# Mutating a nanobody against a Variovorax DUF1488 protein

The target is a DUF1488 domain-containing protein from an unclassified Variovorax bacterium. The site pairs a strand near its N-terminus with a neighboring helical surface.

Target sequence: MSKVEMTGMQASPDGVQFTASTDGAQGLFLVPIDILSDLACSSMDFDDEMIESFTSHANLIAKAVAITVAENGMPAPGERVELPRSGFPNLD

Starting nanobody: QVKLEESGGGLVQAGRSLRLSCAASEHLDDFIAAGWFRQAPGKERESVAVIYSVIAEPSYADSVKGRFTISRDNAKKTLYLQMNSLKPEDTAVYYCAASDGGSPKWRSWGQGTQVTVSS

The predicted pose of the binder on its target:
């Protein structure tokens, strides 16, 4: 599996937005708030809780990016791609 | 279970520098995160600096930003904390820790190394 590096985490009402790089390409992604809640097994009431869930489960999020890129390619410039729940098989 | 052992603590005059090392029995990039924590007498343990395997930016406590730098050498299985411009408020036992994504988040800990900063 290609190495994924993530940067620029930013909390938003929809979840955590971030940039990911793999194989010399990069794109903009979102981890939805419900996935962050399920990963942490708790509600996400504040921005720092979402960032904490993100950093605590960063390897799973990176795997979800790799799966999404393998299936759909890297997001186009200006496009933000929401990570699908199917990228997190251990959640269900 | 990864074994972690800190070294490099000691007594140092304020304004000077110290470099802590944490030797690990496993490669640190196999973990979600590795970090330095500290506990001053009568206070709760606090996060100082954390480095991640897949997130590019380390995180730092506000009180150490610009003065402390976390780094790792994966070939040597070693985590470092470079501590510059030390203040008496930095006096604490410093602990190395690693996170593998389980619960609790920080499950592997070293025994600690004492840093004492005199004015």
């Amino acid at each position: 599996m290609s190495k994924v590096e993530m940067t620029g985490m930013q909390a938003s009402p929809d979840g955590v937005q971030f940039t990911a790089s793999t194989d010399g390409a990069q794109g903009l992604f979102l981890v939805p708030i419900d996935i962050l809640s399920d990963l942490a097994c708790s509600s996400m009431d504040f921005d720092d809780e979402m960032i904490e869930s993100f950093t605590s489960h960063a390897n799973l999020i990176a795997k979800a990016v790799a799966i999404t890129v393998a299936e759909n390619g890297m997001p186009a410039p200006g496009e933000r791609v929401e990570l699908p729940r199917s990228g997190f098989p251990n959640l269900d | 279970q990864v074994k972690l052992e800190e070294s490099g603590g000691g007594l140092v005059q304020a304004g000077r520098s110290l470099r802590l090392s944490c030797a690990a029995s496993e490669h640190l990039d196999d973990f979600i995160a590795a970090g330095w924590f500290r506990q001053a007498p009568g206070k709760e343990r606090e996060s100082v600096a954390v480095i991640y395997s897949v997130i590019a930016e380390p995180s730092y406590a506000d009180s150490v930003k610009g003065r402390f730098t976390i780094s790792r050498d994966n070939a040597k299985k070693t985590l470092y904390l470079q501590m510059n411009s030390l203040k008496p408020e930095d006096t604490a036992v410093y602990y190395c820790a690693a996170s593998d994504g389980g619960s609790p988040k920080w499950r592997s800990w070293g025994q600690g190394t004492q840093v004492t900063v005199s004015s």

All structures and mutation effects here are computed predictions, not measurements. Numbering runs sequentially along each chain, without an antibody scheme.

At the start, the nanobody's CDR2 loop spans both parts of the site. Its V54 and A56 form backbone hydrogen bonds with target M6, E57 reaches target T7 and G8, and Y52, S53 and I55 meet the helical surface. From CDR1, I32 rests against target S56 and N59, while K105 in CDR3 forms a salt bridge with target E52.

Every mutation is in the nanobody, and each variant is built from and compared with the best design so far, the incumbent.

## Y52->Q + V54->S

Predicted binding is sharply reduced, and the variant cannot be placed reliably on the target. In the incumbent, Y52 leans on target T55, and V54 sits among target M6, A58 and A62. Two smaller, polar replacements probably give up nonpolar packing.

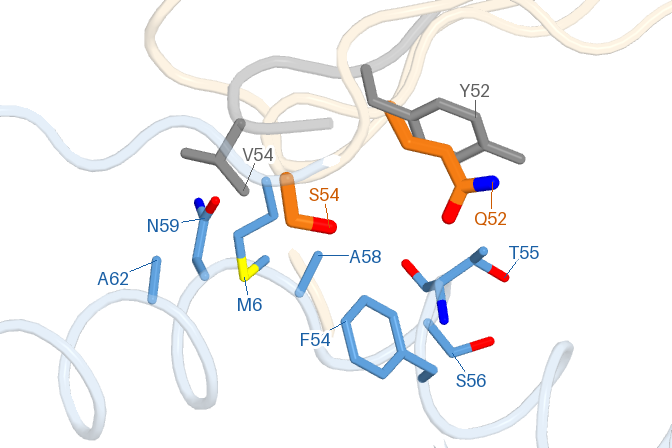
Y52->Q + V54->S overlaid on the incumbent's pose near target M6, T55 and A58, with old side chains gray, new ones orange and target residues blue. The close-ups each come from a single predicted structure, whose polar contacts are dashed; the text goes by what most predictions agree on, which may be fewer bonds.

## Y52->F + V54->S + A56->V

This combination also leaves predicted binding greatly reduced, with no dependable pose. Phenylalanine keeps a ring for target T55, so suspicion falls on the recurring V54->S. However, A56, beside target E5, changes too, and the serine is never tested alone.

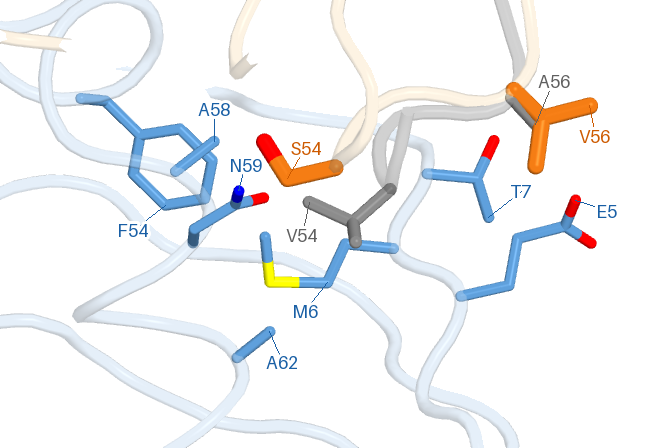
V54->S + A56->V overlaid on the incumbent's pose near target E5, M6 and A62.

## I55->Y + A56->Y

With two tyrosines, predicted binding is strongly reduced. The incumbent's I55 nestles among target M9, F54, T55 and A58, while A56 lies against the strand. Large rings may crowd these spaces, though there is no trustworthy structure to confirm it.

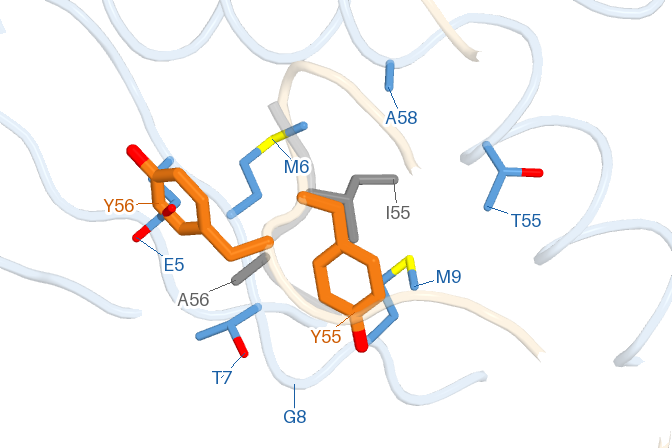
I55->Y + A56->Y overlaid on the incumbent's pose near target E5, M9 and T55.

## A56->V + E57->N

Predicted binding is improved. V56 keeps alanine's backbone hydrogen bond to target M6 and its contact with target E5, and adds packing against target T7. N57 only grazes target T7, giving up glutamate's hydrogen bonds to target T7 and G8.

Valine's branched side chain suits strand geometry and plausibly supplies the gain, but the mutations are not separated. Both carry forward in the new incumbent.

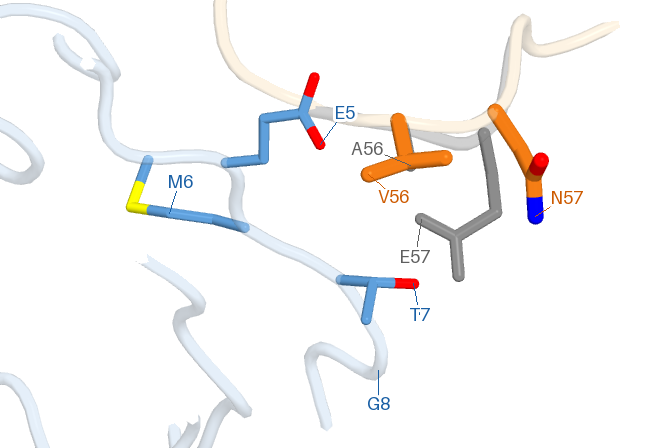
A56->V + E57->N beside target E5, M6, T7 and G8.

## F31->I + S53->G + I55->G

Here predicted binding is heavily reduced, and the pose becomes uncertain. The incumbent's F31 only brushes target N59, but S53 hydrogen bonds to it and I55 packs between strand and helix. Glycines remove both of those side chains and may also loosen CDR2.

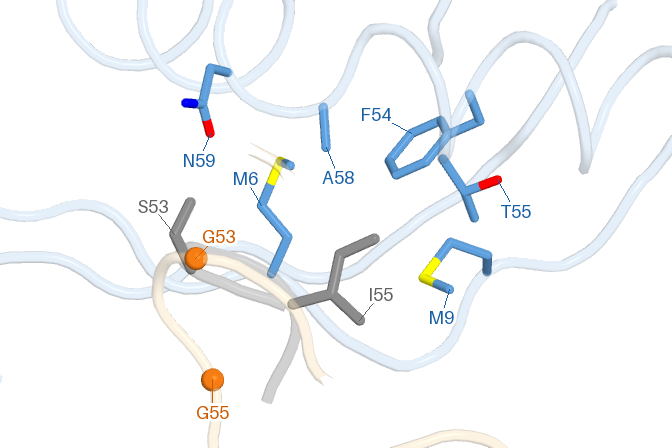
S53->G + I55->G overlaid on the incumbent's pose near target M9, F54 and N59.

## Y52->T + I55->H + N57->L

The result is much reduced predicted binding, without a reliable pose. N57 has little contact to lose. Likelier causes are removing the ring beside target T55 and putting polar histidine next to target M9 and F54.

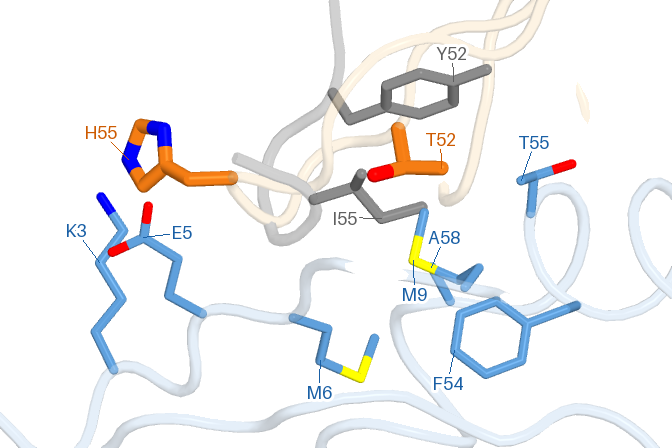
Y52->T + I55->H with target M9, F54, T55 and A58.

## F31->H + V54->N + V56->W

Predicted binding is reduced by a wide margin, and no convincing complex emerges. F31 is peripheral, whereas both valines hold the backbone of target M6. Asparagine may suit the nonpolar patch at target A58 and A62 poorly, and tryptophan may be too bulky beside the strand.

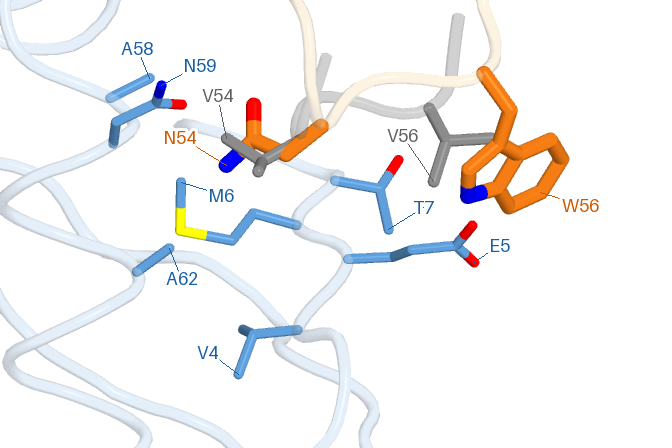
V54->N + V56->W overlaid on the incumbent's pose near target E5, M6, T7 and A62.

## V56->G + K105->D

This pair leaves predicted binding severely reduced and the placement unresolved. Glycine removes the side chain that meets target E5 and T7. Aspartate reverses the charge facing target E52, potentially turning a salt bridge into repulsion. Either could account for the loss.

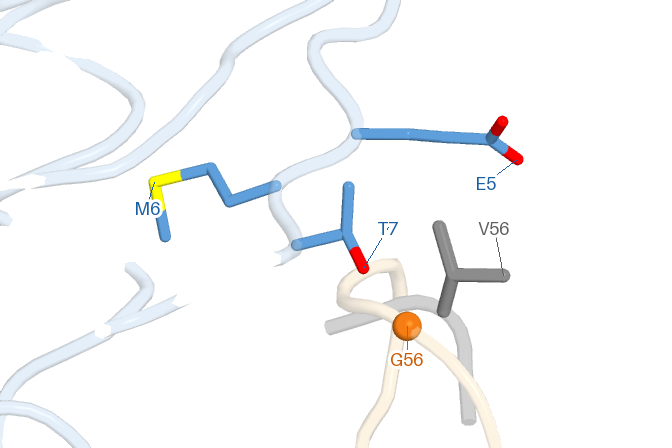
V56->G overlaid on the incumbent's pose near target E5, M6 and T7.

## V54->L + V56->P + G101->Y

Again predicted binding is greatly reduced, with no clear pose. Proline lacks a backbone NH and could disrupt pairing with target M6. The other mutations add bulk, both in V54's packed position and where G101 skims target S56 and H57.

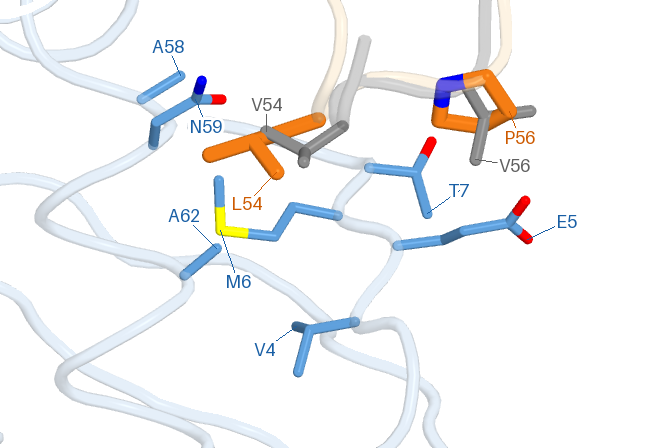
V54->L + V56->P overlaid on the incumbent's pose near target M6, T7 and A58.

## F31->Q + Y52->S

Replacing these two aromatics gives sharply reduced predicted binding and an unreliable pose. Since F31 hardly meets target N59, losing Y52's packing against target T55 seems the more direct cause, although F31 might help shape its own loop.

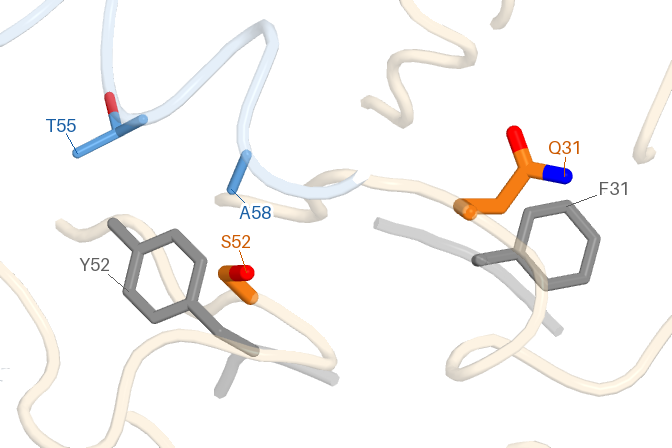
F31->Q + Y52->S with target T55 and A58.

## I32->Q + I55->M + V56->T

Predicted binding is strongly reduced. In the incumbent, I32 rests on target N59, I55 reaches target M9 and F54, and V56 lies over target E5 and T7. The replacements are more flexible or more polar, but without a credible pose the cause stays open.

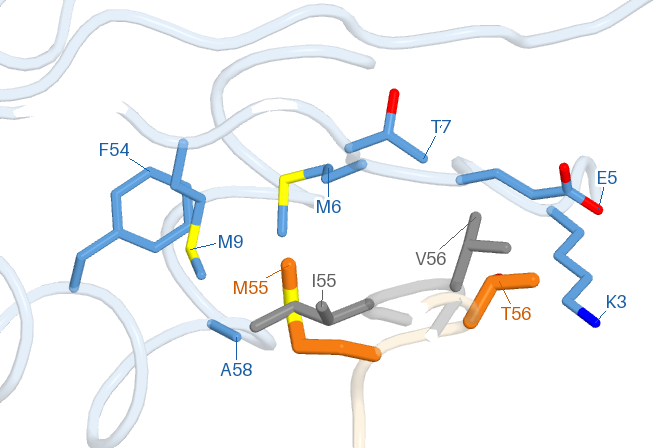
I55->M + V56->T with target E5, T7, M9 and F54.

## I55->F + V56->A

Although both positions stay nonpolar, predicted binding is heavily reduced and the pose is uncertain. Alanine at 56 already pairs with the target strand in the starting design. That points tentatively to phenylalanine, whose ring may not fit isoleucine's space beside target M9 and F54.

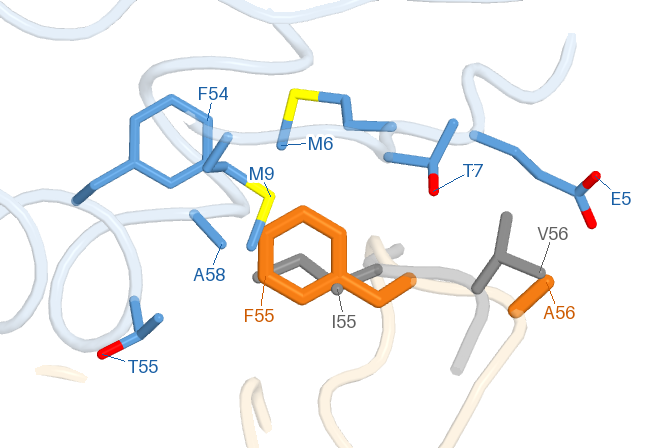
I55->F + V56->A overlaid on the incumbent's pose near target M6, M9 and F54.

## F31->Q + Y52->E

Predicted binding is reduced. Q31 makes no consistent contact, and the nanobody's E52 only brushes target T55 and A58. Elsewhere, S53 loses its hydrogen bond to target N59. K105 gives up its links to target E52 and T55, gaining a hydrogen bond to the backbone of target S56.

The loss is milder than with F31->Q + Y52->S, so glutamate appears better tolerated than serine here. The contacts do not explain why.

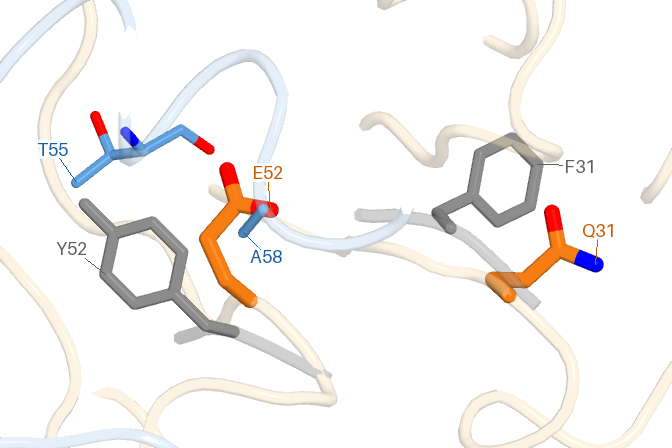
F31->Q + Y52->E with target T55 and A58.

## I32->W + S53->G + V54->M

These mutations leave predicted binding severely reduced, with no settled placement. Glycine removes the hydroxyl that bonds to target N59. Tryptophan may crowd that same target residue, and methionine may overfill valine's space near target A58.

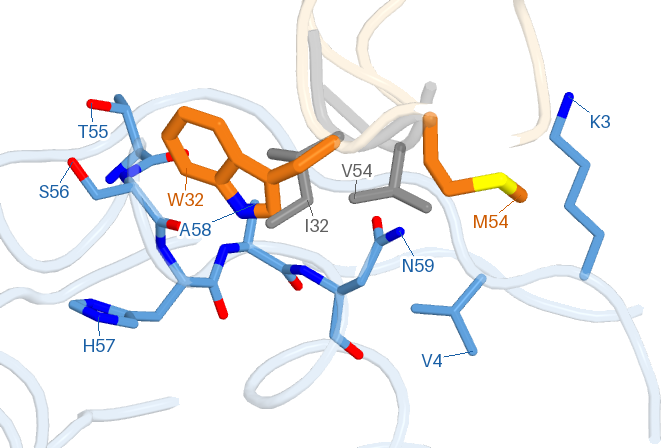
I32->W + V54->M overlaid on the incumbent's pose near target V4, A58 and N59.

## V56->L + G101->A

Modest as the changes look, predicted binding is greatly reduced. Leucine moves the branch point of the side chain facing target E5 and T7, while alanine may restrict CDR3 near target S56 and H57. No dependable pose is available to distinguish these explanations.

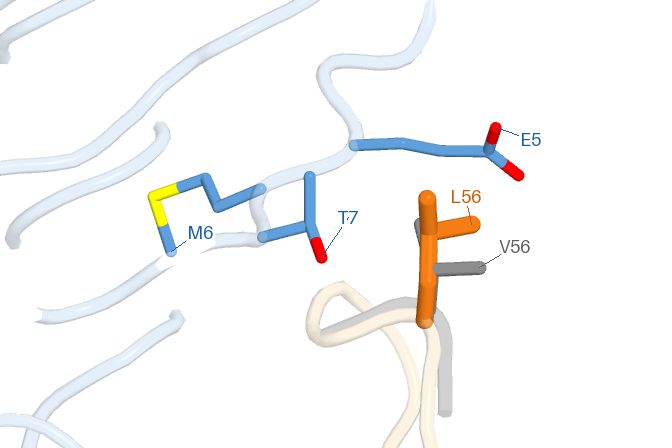
V56->L with target E5, M6 and T7.

## I55->M + K105->N

Predicted binding is much reduced, and the complex is poorly defined. Neutral asparagine cannot keep lysine's salt bridge to target E52, and methionine may pack less neatly than isoleucine against target M9 and F54. Neither effect is isolated.

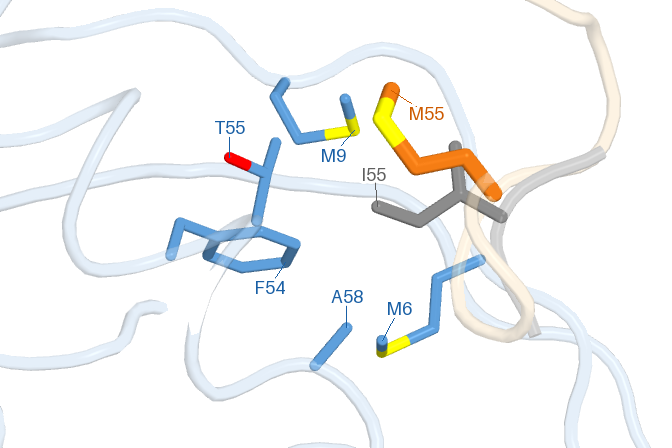
I55->M overlaid on the incumbent's pose near target M9, F54 and A58.

## I32->Y + G101->P

With this pair, predicted binding is sharply reduced and no reliable pose remains. Both positions face the helical surface, I32 at target N59 and G101 near target S56 and H57. A larger ring or a stiffer CDR3 backbone could obstruct that approach.

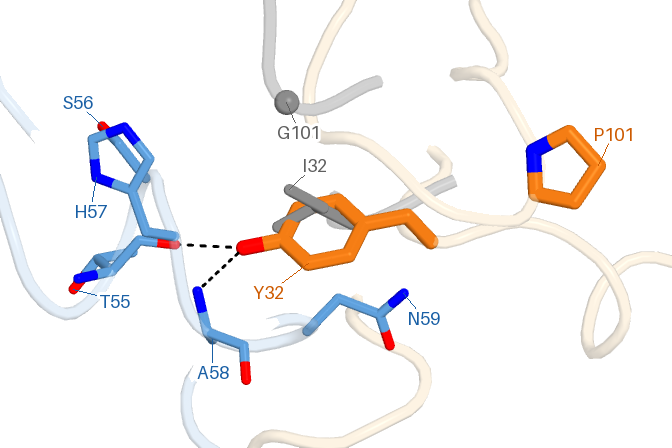
I32->Y + G101->P with target S56, H57 and N59.

## I32->N + N57->E + G101->D

Together these give improved predicted binding. Where I32 simply rests on target N59, N32 hydrogen bonds to the backbone of target T55, S56, A58 and N59. D101 replaces glycine's glancing contacts with packing and a hydrogen bond at target N59. The restored E57 regains its hydrogen bond to target T7, while K105 loses its bond to target T55.

Short polar side chains appear to suit the exposed polar groups of this surface, though no single mutation can take the credit. All three carry forward.

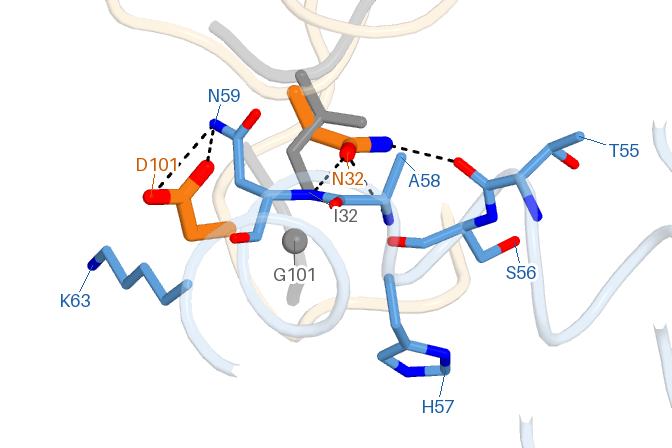
I32->N + G101->D with target T55, S56, A58 and N59.

## The resulting design: I32->N + A56->V + G101->D

The best design overall is: QVKLEESGGGLVQAGRSLRLSCAASEHLDDFNAAGWFRQAPGKERESVAVIYSVIVEPSYADSVKGRFTISRDNAKKTLYLQMNSLKPEDTAVYYCAASDDGSPKWRSWGQGTQVTVSS

Position 57 is back to its original glutamate, leaving three differences from the start. Predicted binding is greatly improved over the starting nanobody, and the modelled interface is moderately confident.

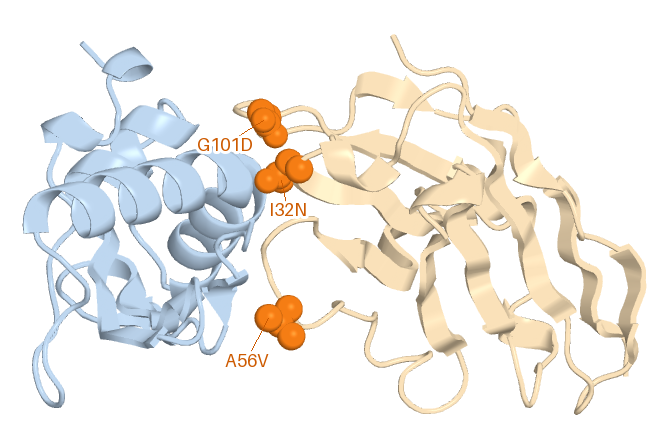
The final complex, with the target pale blue, the nanobody pale orange and the side chains from I32->N + A56->V + G101->D as orange spheres.

## What this target wants from a binder

The predictions favor a CDR2 that pairs with the backbone of target M6 and presents compact, branched, nonpolar side chains. V54 meets target M6, A58 and A62, I55 fits against target M9, F54, T55 and A58, and V56 covers target E5 and T7. Beside them, Y52 supplies a ring for target T55.

Around that core, they favor hydrogen-bonding groups: N32 for the target's helical backbone, S53 and D101 for target N59, and the backbone of G102 for target H57. E57 bonds to target T7, although an improved variant also carries asparagine there.

The predictions disfavor variants that replace V54 or I55, remove Y52's ring or S53's hydroxyl, or put aromatics at nanobody positions 32, 56 or 101. Variants with proline at 56 or 101, or without K105, also fare poorly, though that lysine is not among the main final contacts. Because every variant combines mutations, these are patterns to avoid rather than verdicts on single residues.